The binder covered a patch of cytochrome c6 from Chlorolobion braunii where a helical stretch rich in small residues meets neighboring loops. The patch offered exposed backbone, nonpolar side chains and a few charges to the third and fourth helices of an 84-residue minibinder.

Target sequence: EADLALGKAVFDGNCAACHAGGGNNVIPDHTLQKAAIEQFLDGGFNIEAIVYQIENGKGAMPAWDGRLDEDEIAGVAAYVYDQAAGNKW

Starting binder: SVAEYYRKADFEKYSLEEYKEAAEEIAEAYGKGEISEKEKEELLSRAESYFYKRALEEGMSEREAVEKLIDLNREAVRVALRAQ

Co-folded model of the target and the binder:
Amino acid sequence: EADLALGKAVFDGNCAACHAGGGNNVIPDHTLQKAAIEQFLDGGFNIEAIVYQIENGKGAMPAWDGRLDEDEIAGVAAYVYDQAAGNKW
Amino acid sequence: SVAEYYRKADFEKYSLEEYKEAAEEIAEAYGKGEISEKEKEELLSRAESYFYKRALEEGMSEREAVEKLIDLNREAVRVALRAQ
Repeated sequence: EADLALGKAVFDGNCAACHAGGGNNVIPDHTLQKAAIEQFLDGGFNIEAIVYQIENGKGAMPAWDGRLDEDEIAGVAAYVYDQAAGNKW
Repeated sequence: SVAEYYRKADFEKYSLEEYKEAAEEIAEAYGKGEISEKEKEELLSRAESYFYKRALEEGMSEREAVEKLIDLNREAVRVALRAQ
């Protein structure tokens, strides 16, 4: 099962460079808010789509497969999902 | 305070090095408990946004600019942990 504490640590140390507070420094409208994820992420608001984009990257977002391990990717995807689903951002 | 200083800062005029210094000072203040996590996130996000725009203006590709941001963020986390 995904580890949300690990996910937050991974997010803060890596993803927050562009996504701090659930935003987006590269494409400002493509935030990590639930509605934005539903609108802009290929596959919409679901955990498998979030994992896929983290693994493979998109545009300026680098692929994290090979840079983060499987538990780290699962953790940060779950963290993003939990933050967005709960309006915690 | 660090928060007041950077809320008023004219980031449009900062160099890439000055954005890095700002990020580290903001992270240090957070690590010391002087600013909240939300204040840190807001101030870092602003500094990082301006860093990204300036990196592009200086001729970096989007991917290179993003990699520089990742490096900057990692150093900020290190500074915050050291200051705790």

Every structure and binding outcome here was predicted from modeled complexes, and none was measured. Each step made substitutions in the best design so far, called the parent.

The binder bearing E37K/E41V/E62F/V77Q was predicted to engage the target far less tightly than the starting design. Binder E37 had formed a salt bridge with target K8, which a lysine could repel, while the other three positions had only grazed the surface. No reliable pose emerged, so the cause remained uncertain.

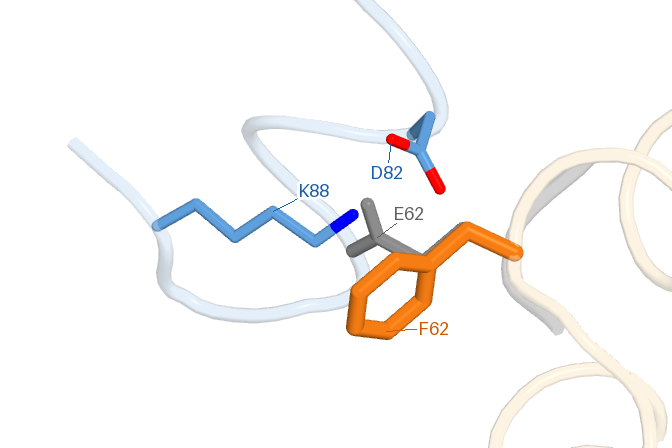
E62F with the old binder laid onto the new pose, showing the old side chain in gray, the new one in orange, and target D82 and K88 in blue. Dashes in these pictures mark polar contacts in a single prediction; only those that persist from model to model count as bonds in the text.

The next step evaluated E67R, and predicted binding was far weaker than the parent's. This helix 4 glutamate had made a salt bridge with target R67, and the substitution put two positive charges together instead. Binder R63 also lost its hold on target G59, A60 and P62. Repulsion probably unsettled this end of the interface.

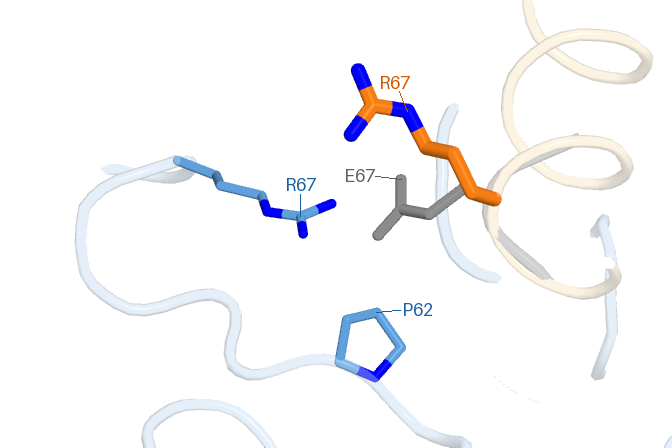
E67R with target P62 and R67.

Bearing E48I/L69W/N73Y/V79I, the binder was expected to bind less strongly. Its residue 48 shifted from target A17 to N25, W69 hydrogen-bonded to the backbone of target A17, and residue 79 still made no lasting contact. Binder Y73 added packing but kept only the target D12 backbone bond, where asparagine had also bonded to G13. The salt bridge to target K8 disappeared too, so the larger side chains may have gained contacts at the expense of overall fit.

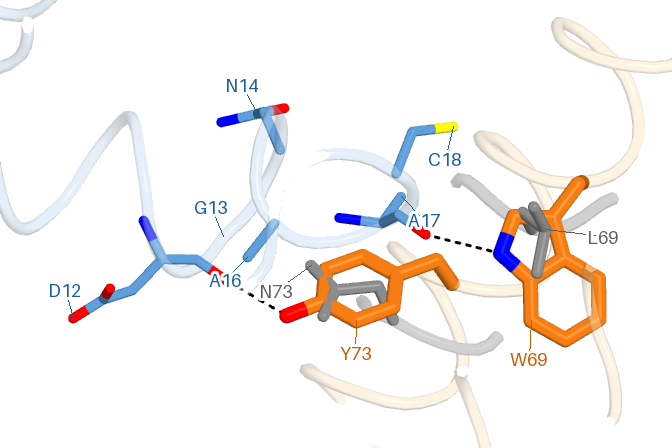
N73Y and L69W with target D12, G13, N14, A16, A17 and C18.

Against the target, the R63I/R74A variant performed slightly better in the prediction and became the parent. Binder residue 63 gave up its contacts with target G59, A60 and P62. Alanine at 74 lost a hydrogen bond to target N14 but removed a positive charge near target R67. Meanwhile, binder L69 settled against target A17, and binder I70 against target P62. Less repulsion and closer packing may have outweighed the lost bonds, though neither substitution was tried alone.

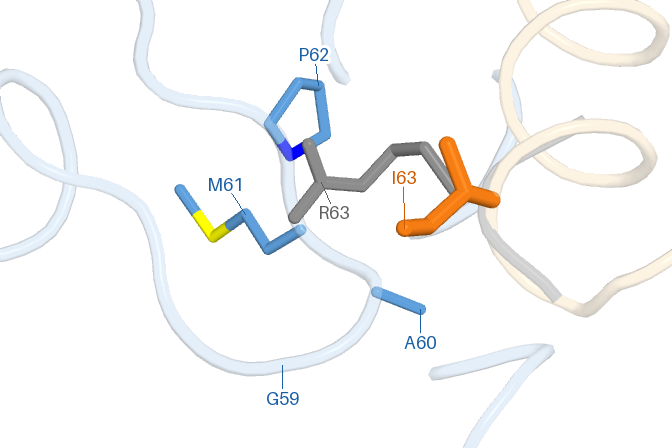
R63I with target G59, A60, M61 and P62.

For L69I, the computed verdict was a probable large impairment. The isoleucine touched target A17 and C18, where leucine had rested on A17, but binder V66 lost its own contact with C18. Isoleucine branches close to the backbone, which may have disturbed the seating of helix 4.

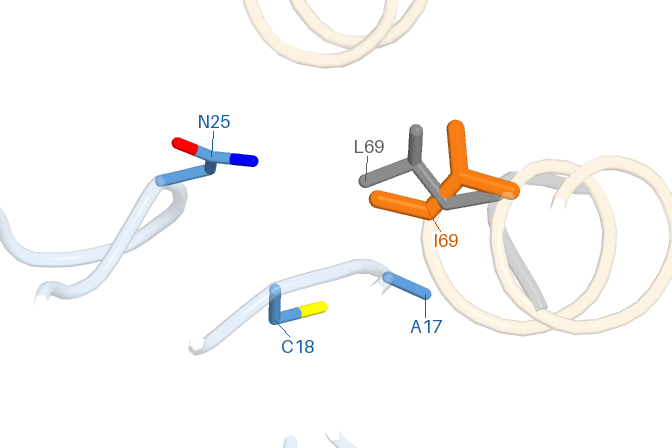
L69I with target A17, C18 and N25.

With E48F/Y52V, predicted affinity held about steady, and the parent was kept. On helix 3, phenylalanine lay against target A17 as glutamate had, while the short valine lost tyrosine's contact with target V26. The substitutions could have been individually neutral or could have offset each other.

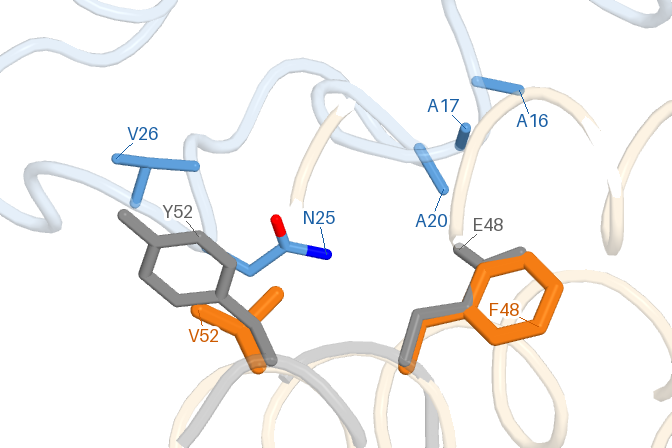
E48F and Y52V with target A16, A17, A20, N25 and V26.

The binder carrying E41L/S49A/I70Y/N73D was modeled as engaging far less tightly than the parent, and it could not be placed reliably. Binder I70 had nestled against target P62 and W64, and binder N73 had bonded to the backbone of target D12 and G13. Tyrosine might crowd the first site, and aspartate lacks asparagine's hydrogen-bond donor, but neither effect was isolated.

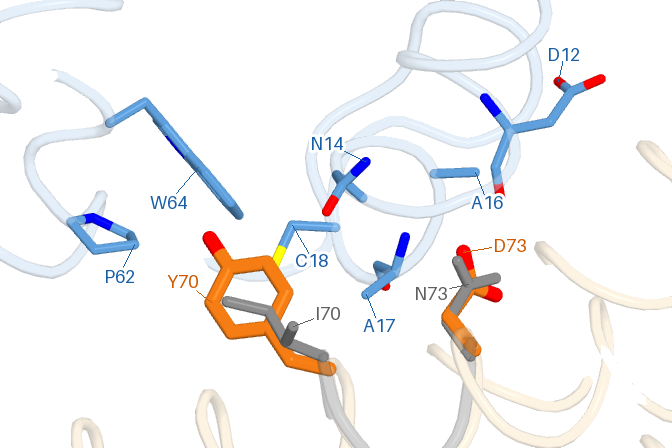
I70Y and N73D with target D12, N14, A16, A17, C18, P62 and W64.

Y52L/V77K was evaluated next, and computed binding was far weaker. Binder Y52 had leaned on target V26, while binder V77 had just brushed target D12 and G13. Without a trustworthy pose, the contacts could not show which substitution mattered.

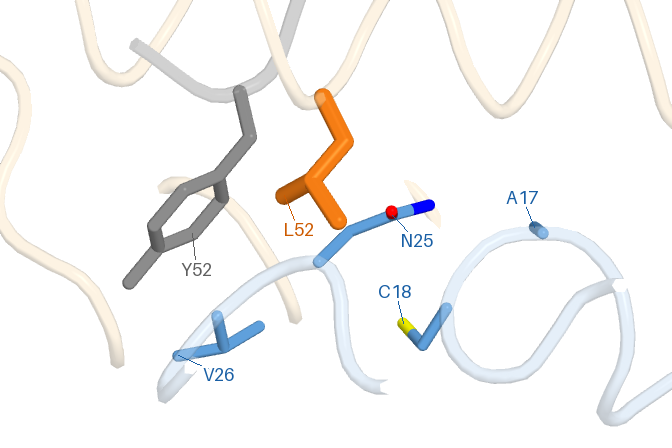
Y52L with target A17, C18, N25 and V26.

Bearing S49H/Y52W/V66W/E67L, the binder was predicted to bind much less strongly, and its placement was uncertain. Leucine could not preserve the salt bridge to target R67, and tryptophan may have been too large where binder V66 had fitted against target C18 and A60. The added bulk near target N25 and V26 could also have contributed.

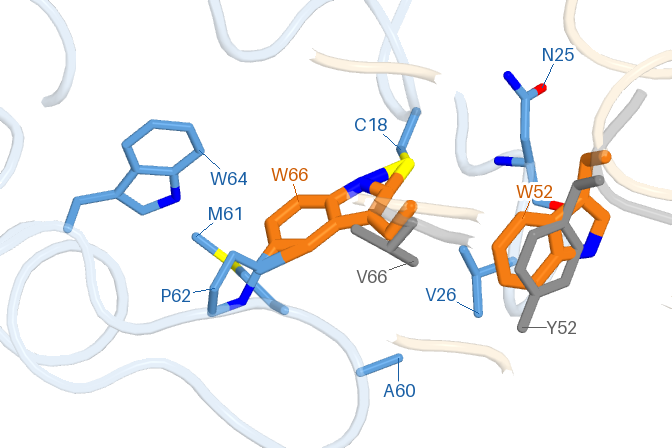
V66W and Y52W with target C18, N25, V26, A60, M61, P62 and W64.

The S45Y/Y52L/V66P/N73H variant performed far worse than the parent in the model. Binder Y45 gained backbone bonds to target C18 and N25, and binder L52 covered target N25 and V26. However, binder H73 lacked the bond to target G13, and binder P66 lost valine's packing on target C18 and A60. Proline tends to disrupt helices, making it a plausible culprit.

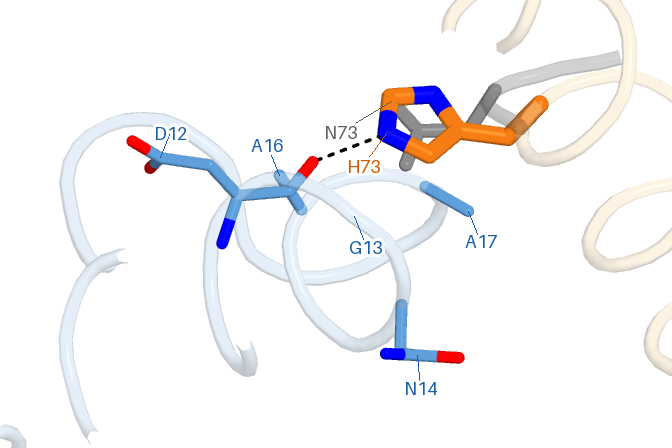
N73H with target D12, G13, N14, A16 and A17.

S45Q/Y52F came out of the prediction as a probable wash and was not kept. Where serine had hardly reached the target, glutamine met A20 and hydrogen-bonded to N25. Phenylalanine preserved the contact with target V26, suggesting that tyrosine's hydroxyl was dispensable. Binder L69 and I70 lost packing on target A17 and P62, respectively, perhaps canceling any gain.

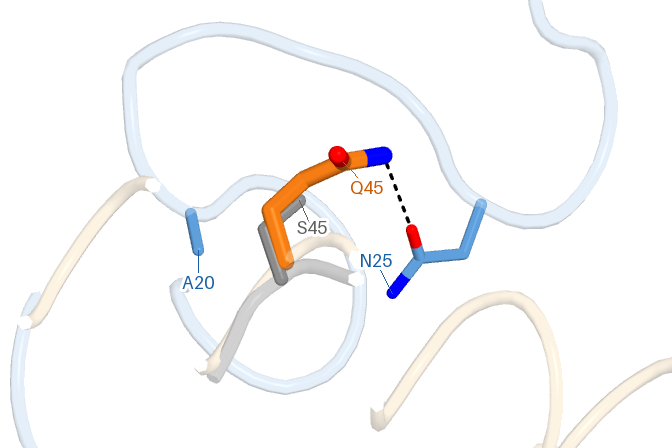
S45Q with target A20 and N25.

When the binder was modified through E48I/L69W, its predicted affinity fell sharply, and no dependable pose remained. Both original side chains had rested on target A17. The pair had now lost ground in two backgrounds, possibly because tryptophan was too bulky for leucine's place, although E48I could share the blame.

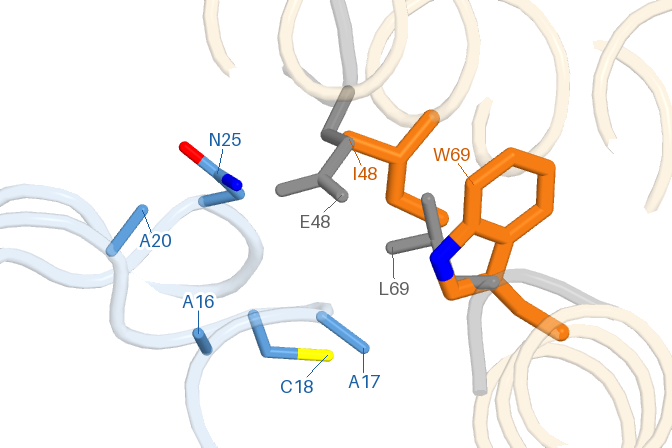
E48I and L69W with target A16, A17, C18, A20 and N25.

The binder bearing Y52L alone was predicted to engage slightly more tightly, and it became the parent. Leucine lay against both target N25 and V26, where tyrosine had packed only on V26. It may have suited this loop better, although binder E48 and V66 loosened from target A17 and A60, respectively. The result also pointed to V77K as the damaging half of the earlier Y52L/V77K pair.

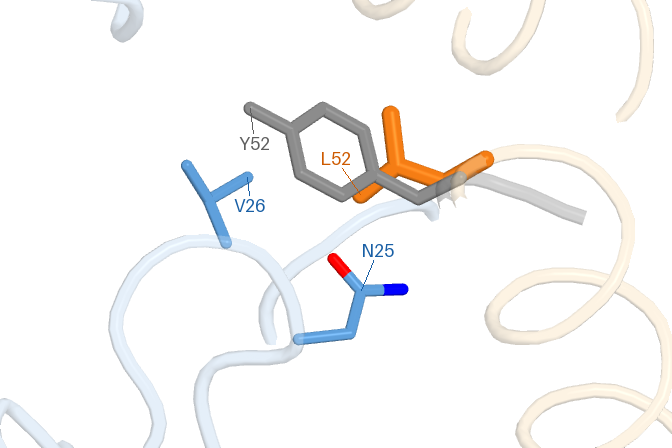
Y52L with target N25 and V26.

Evaluating S49V/N73Y gave far weaker predicted binding than the new parent, with no convincing pose. Binder S49 had only skimmed target N25, whereas binder N73 had bonded to the backbone of target D12 and touched A17. Losing that compact amide seemed the likelier cause, though the valine could not be cleared.

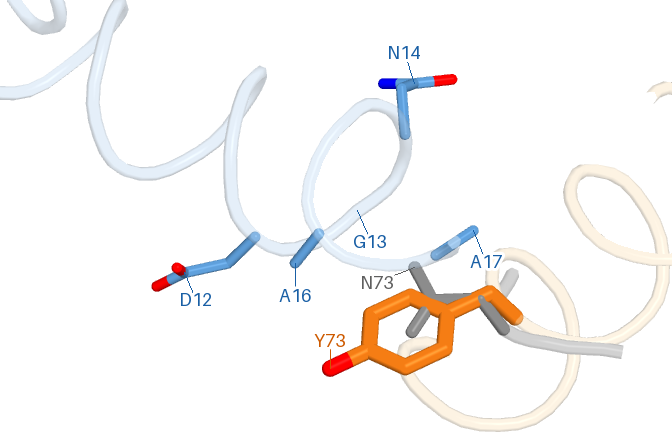
N73Y with target D12, G13, N14, A16 and A17.

With E34L/E41D/A47V/E48Y, predicted affinity rose, and the substitutions were kept. Binder Y48 packed against target A16 and A17, and binder D41 against target G21, where both glutamates had made only glancing contact. Binder residues 34, in a loop, and 47, on helix 3, had no stable target contact before or after. An aromatic ring covering two alanines is a reasonable explanation, but the credit belongs to the group.

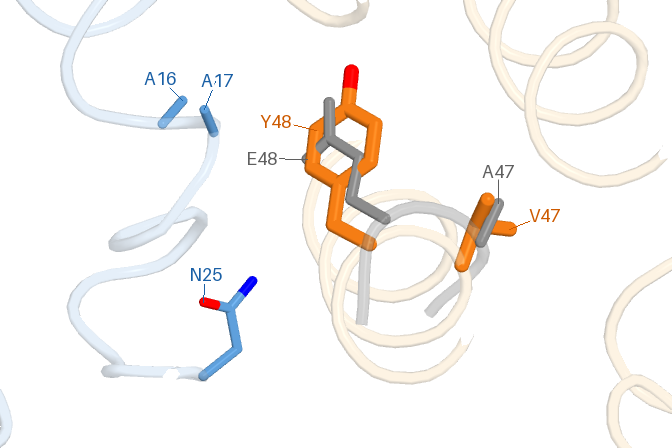
E48Y and A47V with target A16, A17 and N25.

That design was the best overall, carrying E34L/E41D/A47V/E48Y/Y52L/R63I/R74A. It was predicted to bind far better than the start, with a confidently modeled interface.

Final binder: SVAEYYRKADFEKYSLEEYKEAAEEIAEAYGKGLISEKEKDELLSRVYSYFLKRALEEGMSEIEAVEKLIDLNAEAVRVALRAQ

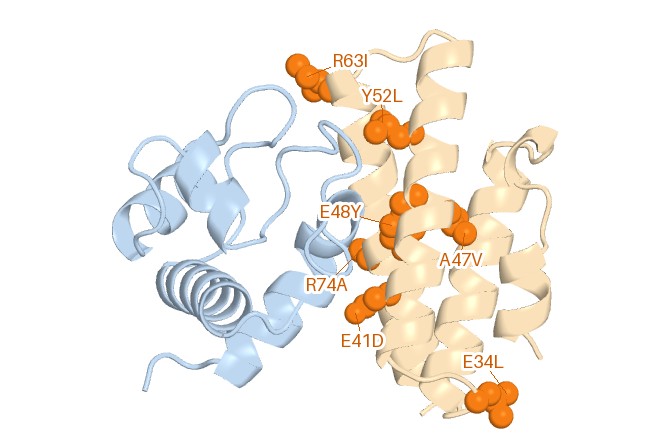
The final complex, with the target in pale blue, the binder in pale orange, and side chains that differ from the start as orange spheres.

On binder helix 4, the predictions favored compact nonpolar side chains: V66 against target C18, L69 against target A17, and I70 against target P62 and W64. They also favored an acid at binder position 67 to pair with target R67, and asparagine at 73 to bond with the backbone of target D12. Every variant replacing that asparagine fared worse, though always alongside other substitutions. On helix 3, the favored design placed L52 on target N25 and V26, Y48 over target A16 and A17, and D41 against target G21, while E37 kept its salt bridge with target K8.

The predictions argued against positive charge near target R67, isoleucine at binder position 69 and lysine at 77. Less directly, they discouraged proline at 66 and large rings at 66, 69, 70 or 73. The modeled surface accepted an aromatic ring on helix 3, but preferred modest side chains where helix 4 lay against it.